The target is a DUF3562 domain-containing protein from Corynebacterium: MANNIDFSIIREHALRNIREDLLTEYAGKYDALEINDAFDAVLRAHKNSAVVEDFVPVLVEAEMRDRLREGDLFPAPAAA

The starting binder is an antibody Fv: VH: QITLKESGPTLVKPTQTLTLTCTVSGFSVSLVHVHWIRQPPGKALEWLGVILFDDDKRYNAAFMSRLTITKDNSKNQVVLTMNNMDPVDTATYYCARGTLSWQYFGYWGQGTLVTVSS VL: DIQMTQSPSSLSASVGDRVTITCKASQDISKYLAWYQQKPGKAPKLLIYDASTRFTGVPDRFSGSGYGTDFTFTISSLQPEDIATYFCQQDYDSTPTFGQGTKLEIK

Here is the predicted structure of the unmutated complex.
């Protein structure tokens, strides 16, 4: 572990940075708890469905930015 | 109100197995990671392990041979099992919660003191 | 594991004083450092995360700074209710580790 790059740590730090960037960028528009709750919901969904975990940070950021731009942090689930 | 509460025996004999239950209210254990952390009297906190929202588990290497964490989503409970207890395992045991991306612990149970002695 | 070393191990200060506690990591942990307050017989209370961000409801007199290996926690004007032990914790890798604590007393 000490001599190798741990890609799970890299993914975790990427997710932390994305969350912090969104909290900072949208601080005047949304409550921080709303952003954090939405972020966790989006993260859970992508972790549950991901075939390749390395893409999770990119997918989470993309979806979070879509929700934040559209003003709909908690969209209704797609009809089954 | 988010709360966590530890319950279980307060006295355990050497070699016995400790089982502690963390009962959670105000959120679902299926949505977050729940951690176990202990504090020997007068000493630093020691992280024991975590059960993730999706039931994956990670343990501190120092304890992983004798440690099991499980959860029951329907009861909103997380269970710590620690085998082969020793007097050096005497500590206050806490369950705690962070966010999915962070392992800082914003919500803690009150803790339960477990004494290991003959 | 990443070792967290705090200094001083104890200190006494007067109400209104500026109090500073330091924490040193055994390797670069970026900004991923938290500070906790723990009163006797109670669970720790999170004050600061990511080196400098105050947790919800934490008074402005508590602050943190640092990056890499050297971190500082400050109480700008000590209050009587701030008597406690203060701990740092790294949140960098998959095994969180804690400092041994600094016991703060009021003169």

The site is helical and rich in charged residues. Binder residues carry H: or L: for the heavy or light chain, numbered sequentially along each, and target residues have no prefix. Every structure and outcome here is a prediction, and none rests on a binding measurement.

At the start, H:L31, H:F53 and H:L100 gather around R44, with H:F53 also against K47 and H:L100 against D40 and L43. H:S101 and H:W102 meet R16 and R19, while the light chain covers H13, R16 and N17 and holds L:D50 near the like-charged E20. Each variant is made from, and compared with, the best design so far, called the parent sequence.

## Variant 1: H:S101Y, H:W102D, H:Q103W

Mutating CDR-H3 with H:S101Y, H:W102D and H:Q103W gives a variant that scores below the parent sequence. In the parent, H:S101 hydrogen bonds to R16 and R19, H:W102 lies against both, and H:Q103 grazes R16. An aspartate might look suited to two arginines, but the variant has no reliable pose, so its contacts are unknown.

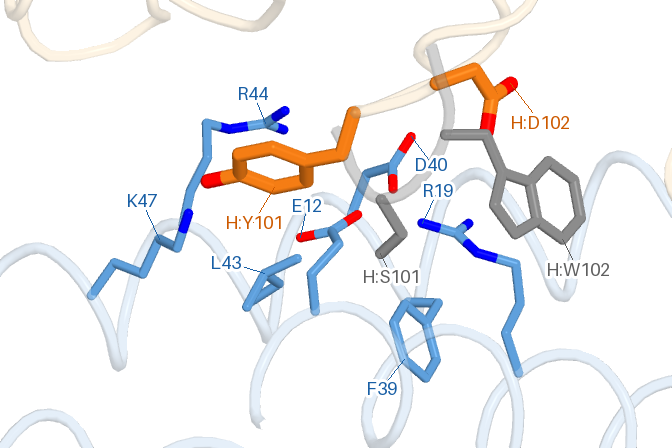
H:S101Y and H:W102D overlaid on the parent's pose near E12, R19, D40 and L43, with old side chains gray, new ones orange and target residues blue. The close-ups each come from a single predicted structure, whose polar contacts are dashed; the description keeps to bonds found in a majority of the models.

## Variant 2: H:F53D, H:W102N

The pair H:F53D and H:W102N scores below the parent sequence. It removes two aromatic rings that rest on basic side chains, H:F53 on R44 and K47 and H:W102 on R16 and R19, and leaves the pose uncertain. Short polar residues probably cannot replace those broad surfaces.

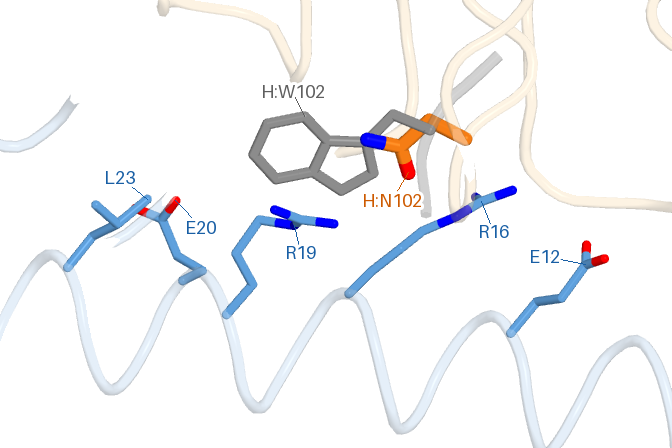
H:W102N among target residues E12, R16, R19, E20 and L23.

## Variant 3: H:F53W, H:T99W

With H:F53W and H:T99W, the design scores above the parent sequence. H:T99 only brushes R19 and D40, whereas H:W99 spreads across R19, L33, N36, D37 and D40. In CDR-H2, H:W53 keeps R44 and trades K47 for N48, and H:L100 gains a backbone hydrogen bond to D40. Filling unused space at H:99 looks like the main benefit, though the mutations are not tested apart. Both carry forward.

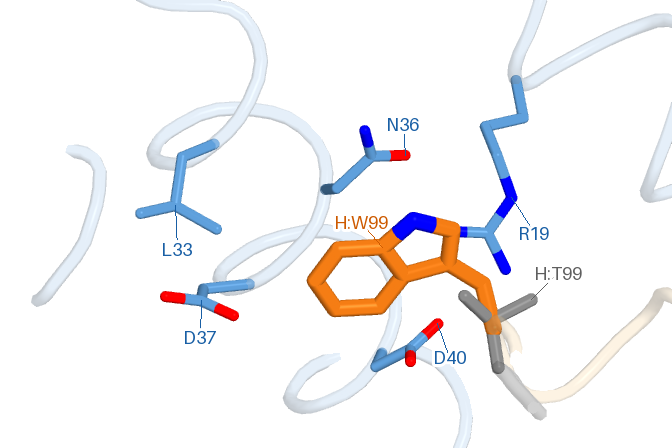
H:T99W with R19, L33, N36, D37 and D40.

## Variant 4: H:L31D, H:Q103P, L:Y49F

Together, H:L31D, H:Q103P and L:Y49F score above the parent sequence. In CDR-H1, H:D31 keeps the leucine's packing and backbone hydrogen bond to R44 and adds a salt bridge. H:P103 settles against R16, while framework residue L:F49 gives up the tyrosine's hydrogen bond to E20 and just reaches L23.

Nearby, H:W99 swaps packing on D37 for a hydrogen bond, H:S101 gains one to E12, and both H:S101 and H:W102 let go of R16. Charge pairing with R44 is a plausible reason for the gain, but the credit belongs to the set. All three enter the parent sequence.

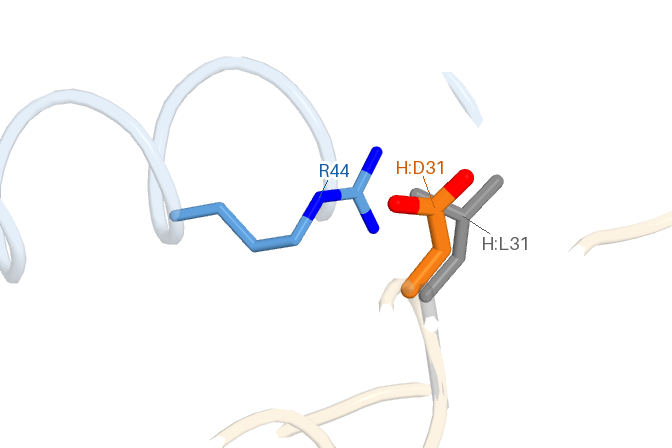
H:L31D beside target residue R44.

## Variant 5: H:W102L

On its own, H:W102L scores below the parent sequence. Leucine still rests on R19, but the H:L100 backbone hydrogen bond to R19 and the H:S101 bond to E12 disappear. A salt bridge from L:D91 to R16 does not compensate. The indole may help hold CDR-H3 where its neighbors can form their bonds.

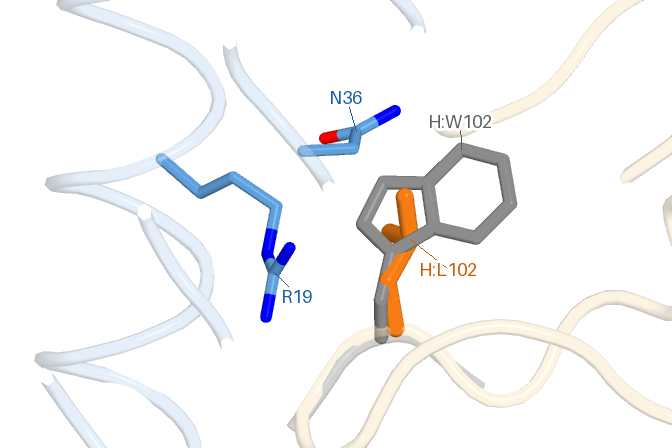
H:W102L with R19 and N36.

## Variant 6: L:Y32N

The CDR-L1 mutation L:Y32N scores far below the parent sequence. The tyrosine lies against H13 and R16, while asparagine hardly reaches R16. The pose shifts, costing a salt bridge from L:K31 to E20 and the backbone hydrogen bonds from L:D91 to R16 and L:Y92 to H13. The heavy chain picks up other contacts, but the ring seems needed to seat the light chain.

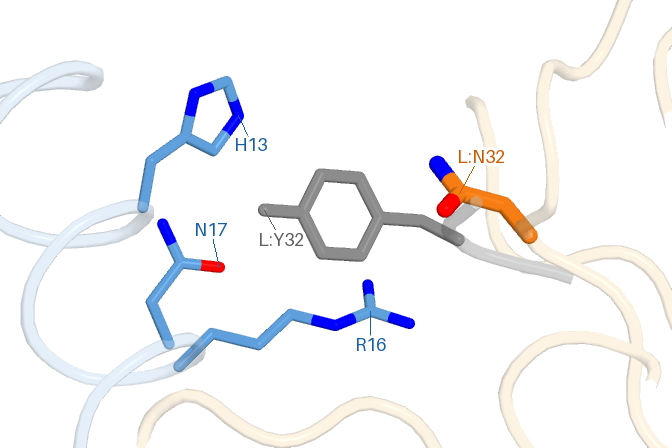
L:Y32N near H13, R16 and N17.

## Variant 7: L:K31V

Next door, L:K31V scores far below the parent sequence. The lysine hydrogen bonds to N17 and forms a salt bridge with E20, whereas valine makes no lasting contact. H:W102 gains a hydrogen bond to E20, apparently a poor substitute for a long, positively charged side chain.

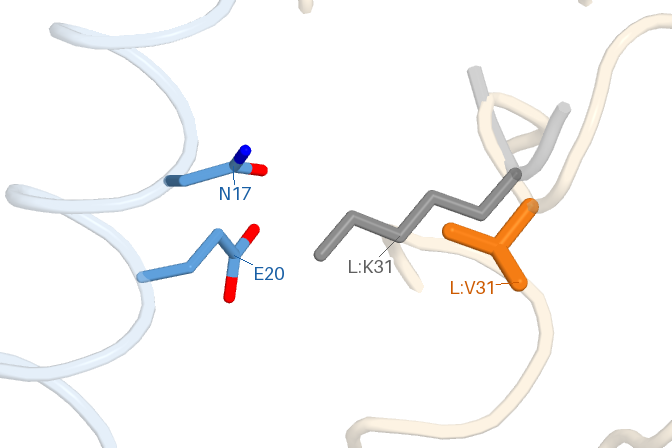
L:K31V with N17 and E20.

## Variant 8: H:S30T, H:S101N, L:D93S

This variant combines H:S30T, H:S101N and L:D93S and scores far below the parent sequence. H:30 stays at the fringe of R44, and L:93 loses its faint contact with I9. H:N101 hydrogen bonds to E12 and R19 but lacks the serine's packing on L15. Meanwhile L:Y32 and L:Y92 both release H13, which may outweigh the heavy chain's added polar contacts.

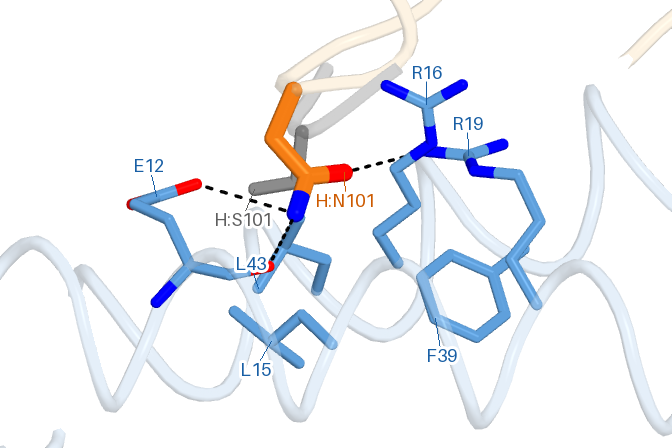
H:S101N in the neighborhood of E12, L15, R16 and R19.

## Variant 9: H:L100V, L:Y92Q

Carrying H:L100V and L:Y92Q, the Fv scores far below the parent sequence. Valine preserves the leucine's backbone hydrogen bonds to R19 and D40 and its packing on D40 and L43. In CDR-L3, glutamine loses both the packing and the backbone hydrogen bond to H13. The contacts point to L:Y92Q, although a cost from valine cannot be excluded.

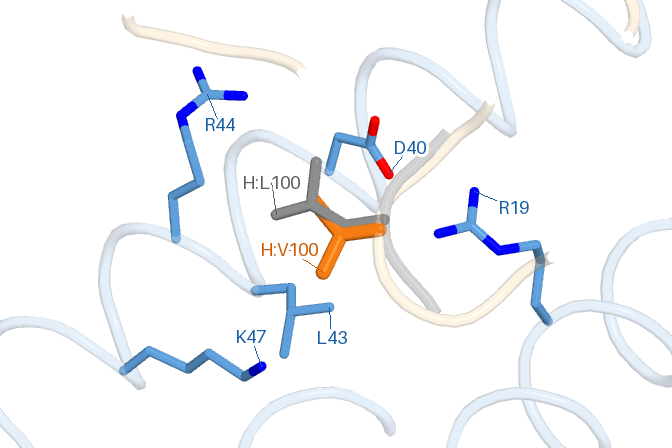
H:L100V with R19, D40, L43, R44 and K47.

## Variant 10: H:D31E, H:L100I, L:F55Y

The conservative mutations H:D31E, H:L100I and L:F55Y score below the parent sequence. H:E31 engages R44 just as aspartate does. H:I100 adds packing on R44 but drops the backbone hydrogen bond to R19, and L:Y55 in CDR-L2 leaves the hydrophobic L33 for a glancing contact with N36. Either loss could matter, even with H:Y107 now resting on L33.

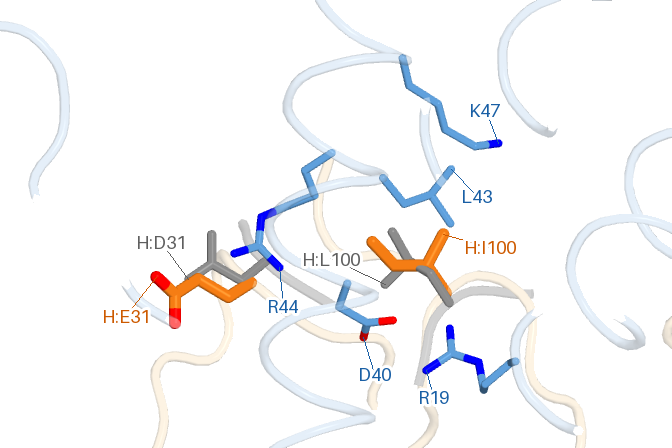
H:L100I and H:D31E near R19, D40, L43 and R44.

## Variant 11: L:K31Q, L:Y32H, L:D50A

A light chain bearing L:K31Q, L:Y32H and L:D50A scores below the parent sequence. Alanine removes the negative charge beside E20, but glutamine forfeits the lysine's bonds to N17 and E20, and histidine covers R16 without H13. H:P103 also loses R16. The drop is smaller than for L:K31V or L:Y32N alone, perhaps because these replacements are milder or because charge repulsion eases.

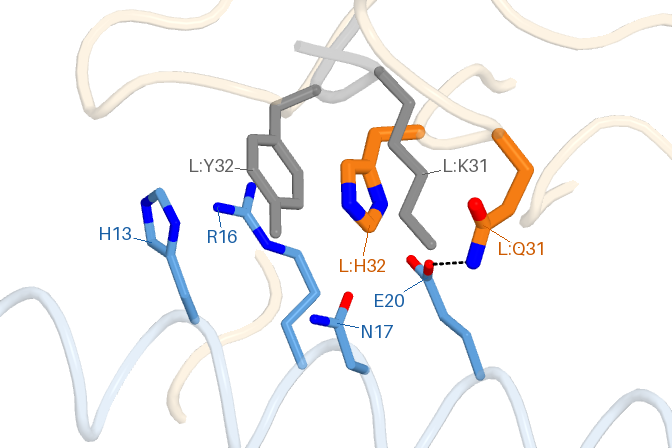
L:Y32H and L:K31Q with H13, R16, N17 and E20.

## Variant 12: H:P103N

H:P103N scores below the parent sequence. Proline sits against R16, and asparagine finds no stable partner on the target, although L:T53 gains a hydrogen bond to E20 and L:D91 a salt bridge to R16. Proline probably contributes through that packing, and possibly by stiffening the loop.

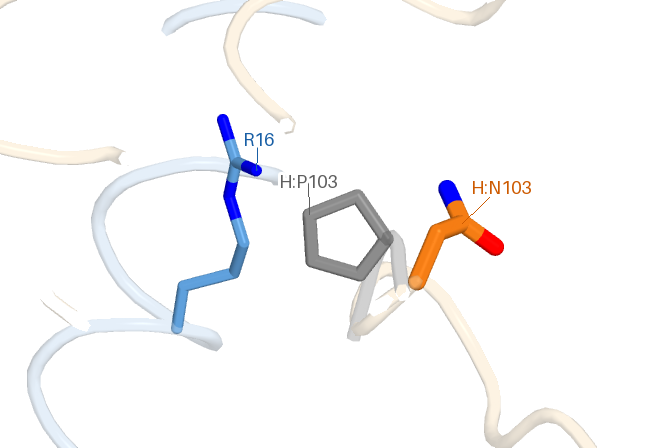
H:P103N beside R16.

## Variant 13: H:L100F, L:Y32L, L:D93G

When H:L100F, L:Y32L and L:D93G go in together, the result scores far below the parent sequence. No dependable pose emerges. Phenylalanine may crowd the leucine's place on D40 and L43, L:L32 has no ring to offer H13 and R16, and glycine may loosen CDR-L3 near I9. These possibilities cannot be separated.

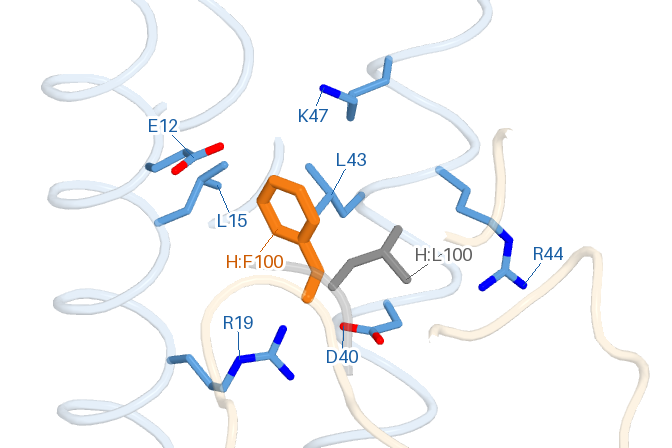
H:L100F among L15, R19, D40, L43 and R44.

## Variant 14: H:L100Y, H:S101Q, L:F49R

The combination of H:L100Y, H:S101Q and L:F49R scores far below the parent sequence. It enlarges two CDR-H3 residues that sit against D40, L43, E12 and L15, and puts a charge where L:F49 skims L23. Crowding is a reasonable guess, but the pose is too uncertain to confirm it.

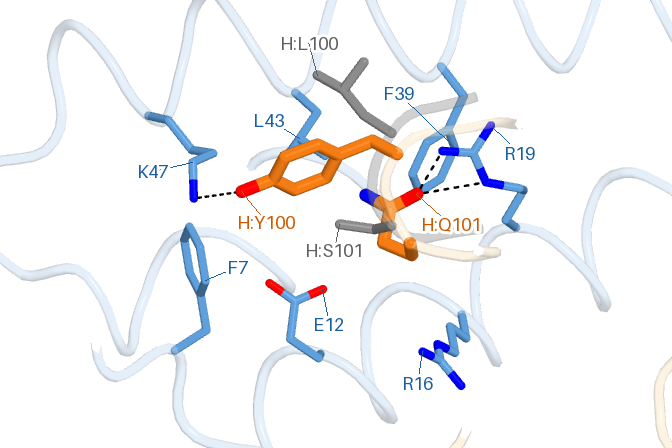
H:L100Y and H:S101Q near E12, R16, R19, F39 and L43.

## Variant 15: L:S94H

With the single mutation L:S94H, the design scores above the parent sequence. Serine makes no consistent contact from this CDR-L3 position, while histidine packs against E12. The larger ring appears to extend the interface without disturbing other contacts. L:H94 joins the parent sequence.

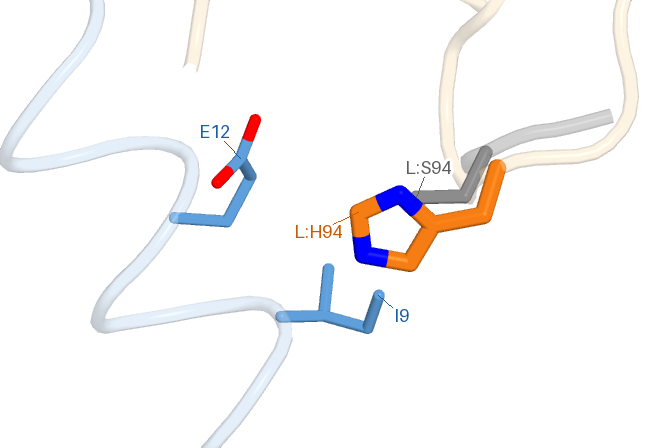
L:S94H with I9 and E12.

## Variant 16: H:S30Y, H:D31W

In CDR-H1, H:S30Y plus H:D31W scores far below the parent sequence. H:S30 is peripheral, but H:D31 holds R44 through packing, a backbone hydrogen bond and a salt bridge. The variant cannot be placed reliably on the target, which may reflect the lost charge, the bulk of two adjacent aromatics, or both.

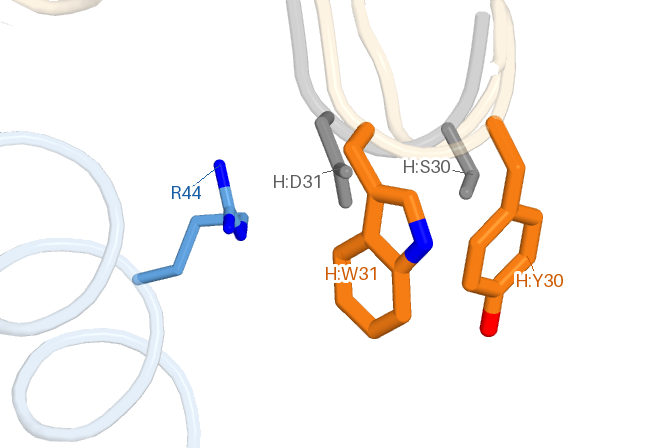
H:D31W and H:S30Y beside R44.

## Variant 17: H:Y107I

At the end of CDR-H3, H:Y107I scores below the parent sequence. Both side chains only graze L33, and the other changes are added contacts, including a salt bridge from H:R97 to D37. The contacts do not explain this result.

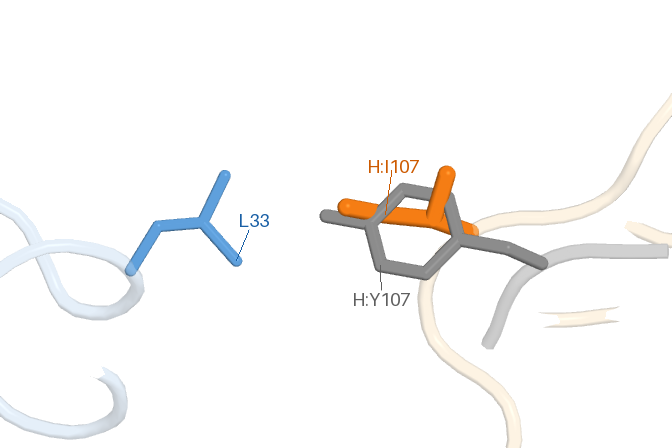
H:Y107I next to target residue L33.

## Variant 18: H:S30Q, H:W99Y

The variant with H:S30Q and H:W99Y scores far below the parent sequence. H:Q30 loses only a marginal contact with R44. H:Y99 keeps N36 and D40 but lacks the tryptophan's packing on L33 and hydrogen bond to D37, making the smaller ring the likelier cause.

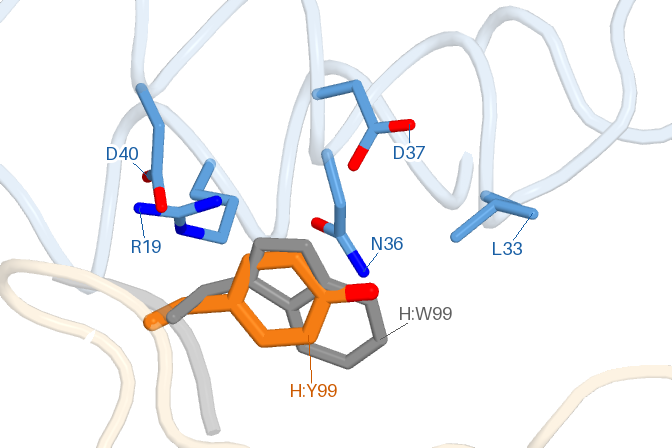
H:W99Y with R19, L33, N36, D37 and D40.

## What the predictions favor

The best design overall is variant 15: VH: QITLKESGPTLVKPTQTLTLTCTVSGFSVSDVHVHWIRQPPGKALEWLGVILWDDDKRYNAAFMSRLTITKDNSKNQVVLTMNNMDPVDTATYYCARGWLSWPYFGYWGQGTLVTVSS VL: DIQMTQSPSSLSASVGDRVTITCKASQDISKYLAWYQQKPGKAPKLLIFDASTRFTGVPDRFSGSGYGTDFTFTISSLQPEDIATYFCQQDYDHTPTFGQGTKLEIK

It carries H:L31D, H:F53W, H:T99W, H:Q103P, L:Y49F and L:S94H, scores far above the start, and has a confidently predicted interface.

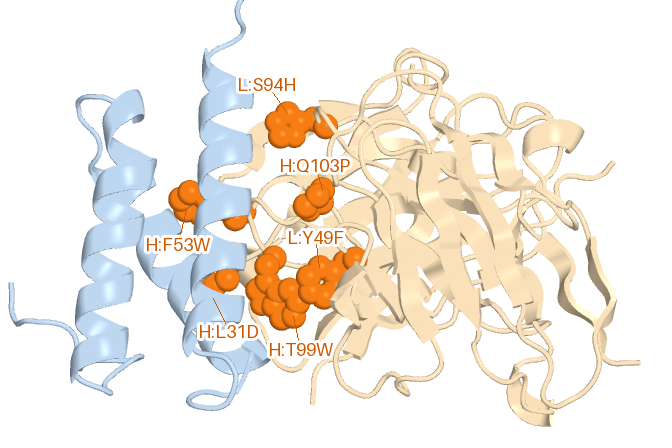
The final complex, with the target pale blue, the binder pale orange and side chains that differ from the start as orange spheres.

From L33 to N48, the predictions favor broad rings and a matched charge. H:W99 spans L33, N36 and D40 and hydrogen bonds to D37, H:W53 covers R44, K47 and N48, and H:D31 pairs with R44, though each arrives alongside other mutations. In the middle of the site they favor leucine at H:100 against D40 and L43, a small polar serine at H:101 by E12 and L15, tryptophan at H:102 on R19 and proline at H:103 on R16.

On the light chain, they favor tyrosines at L:32 and L:92 around H13, and histidine at L:94 against E12. Lysine is preferred at L:31, even though its bonds to N17 and E20 are not among the final model's main contacts.

The changes to avoid, for predicted binding, are shrinking the interface aromatics and removing the charge at H:31 or L:31. Larger residues at H:100 and H:101 also look unfavorable, although they are tried only in combinations. An extra polar contact is no guarantee either: the salt bridge from H:R97 to D37 appears repeatedly in variants that score below their parent sequence.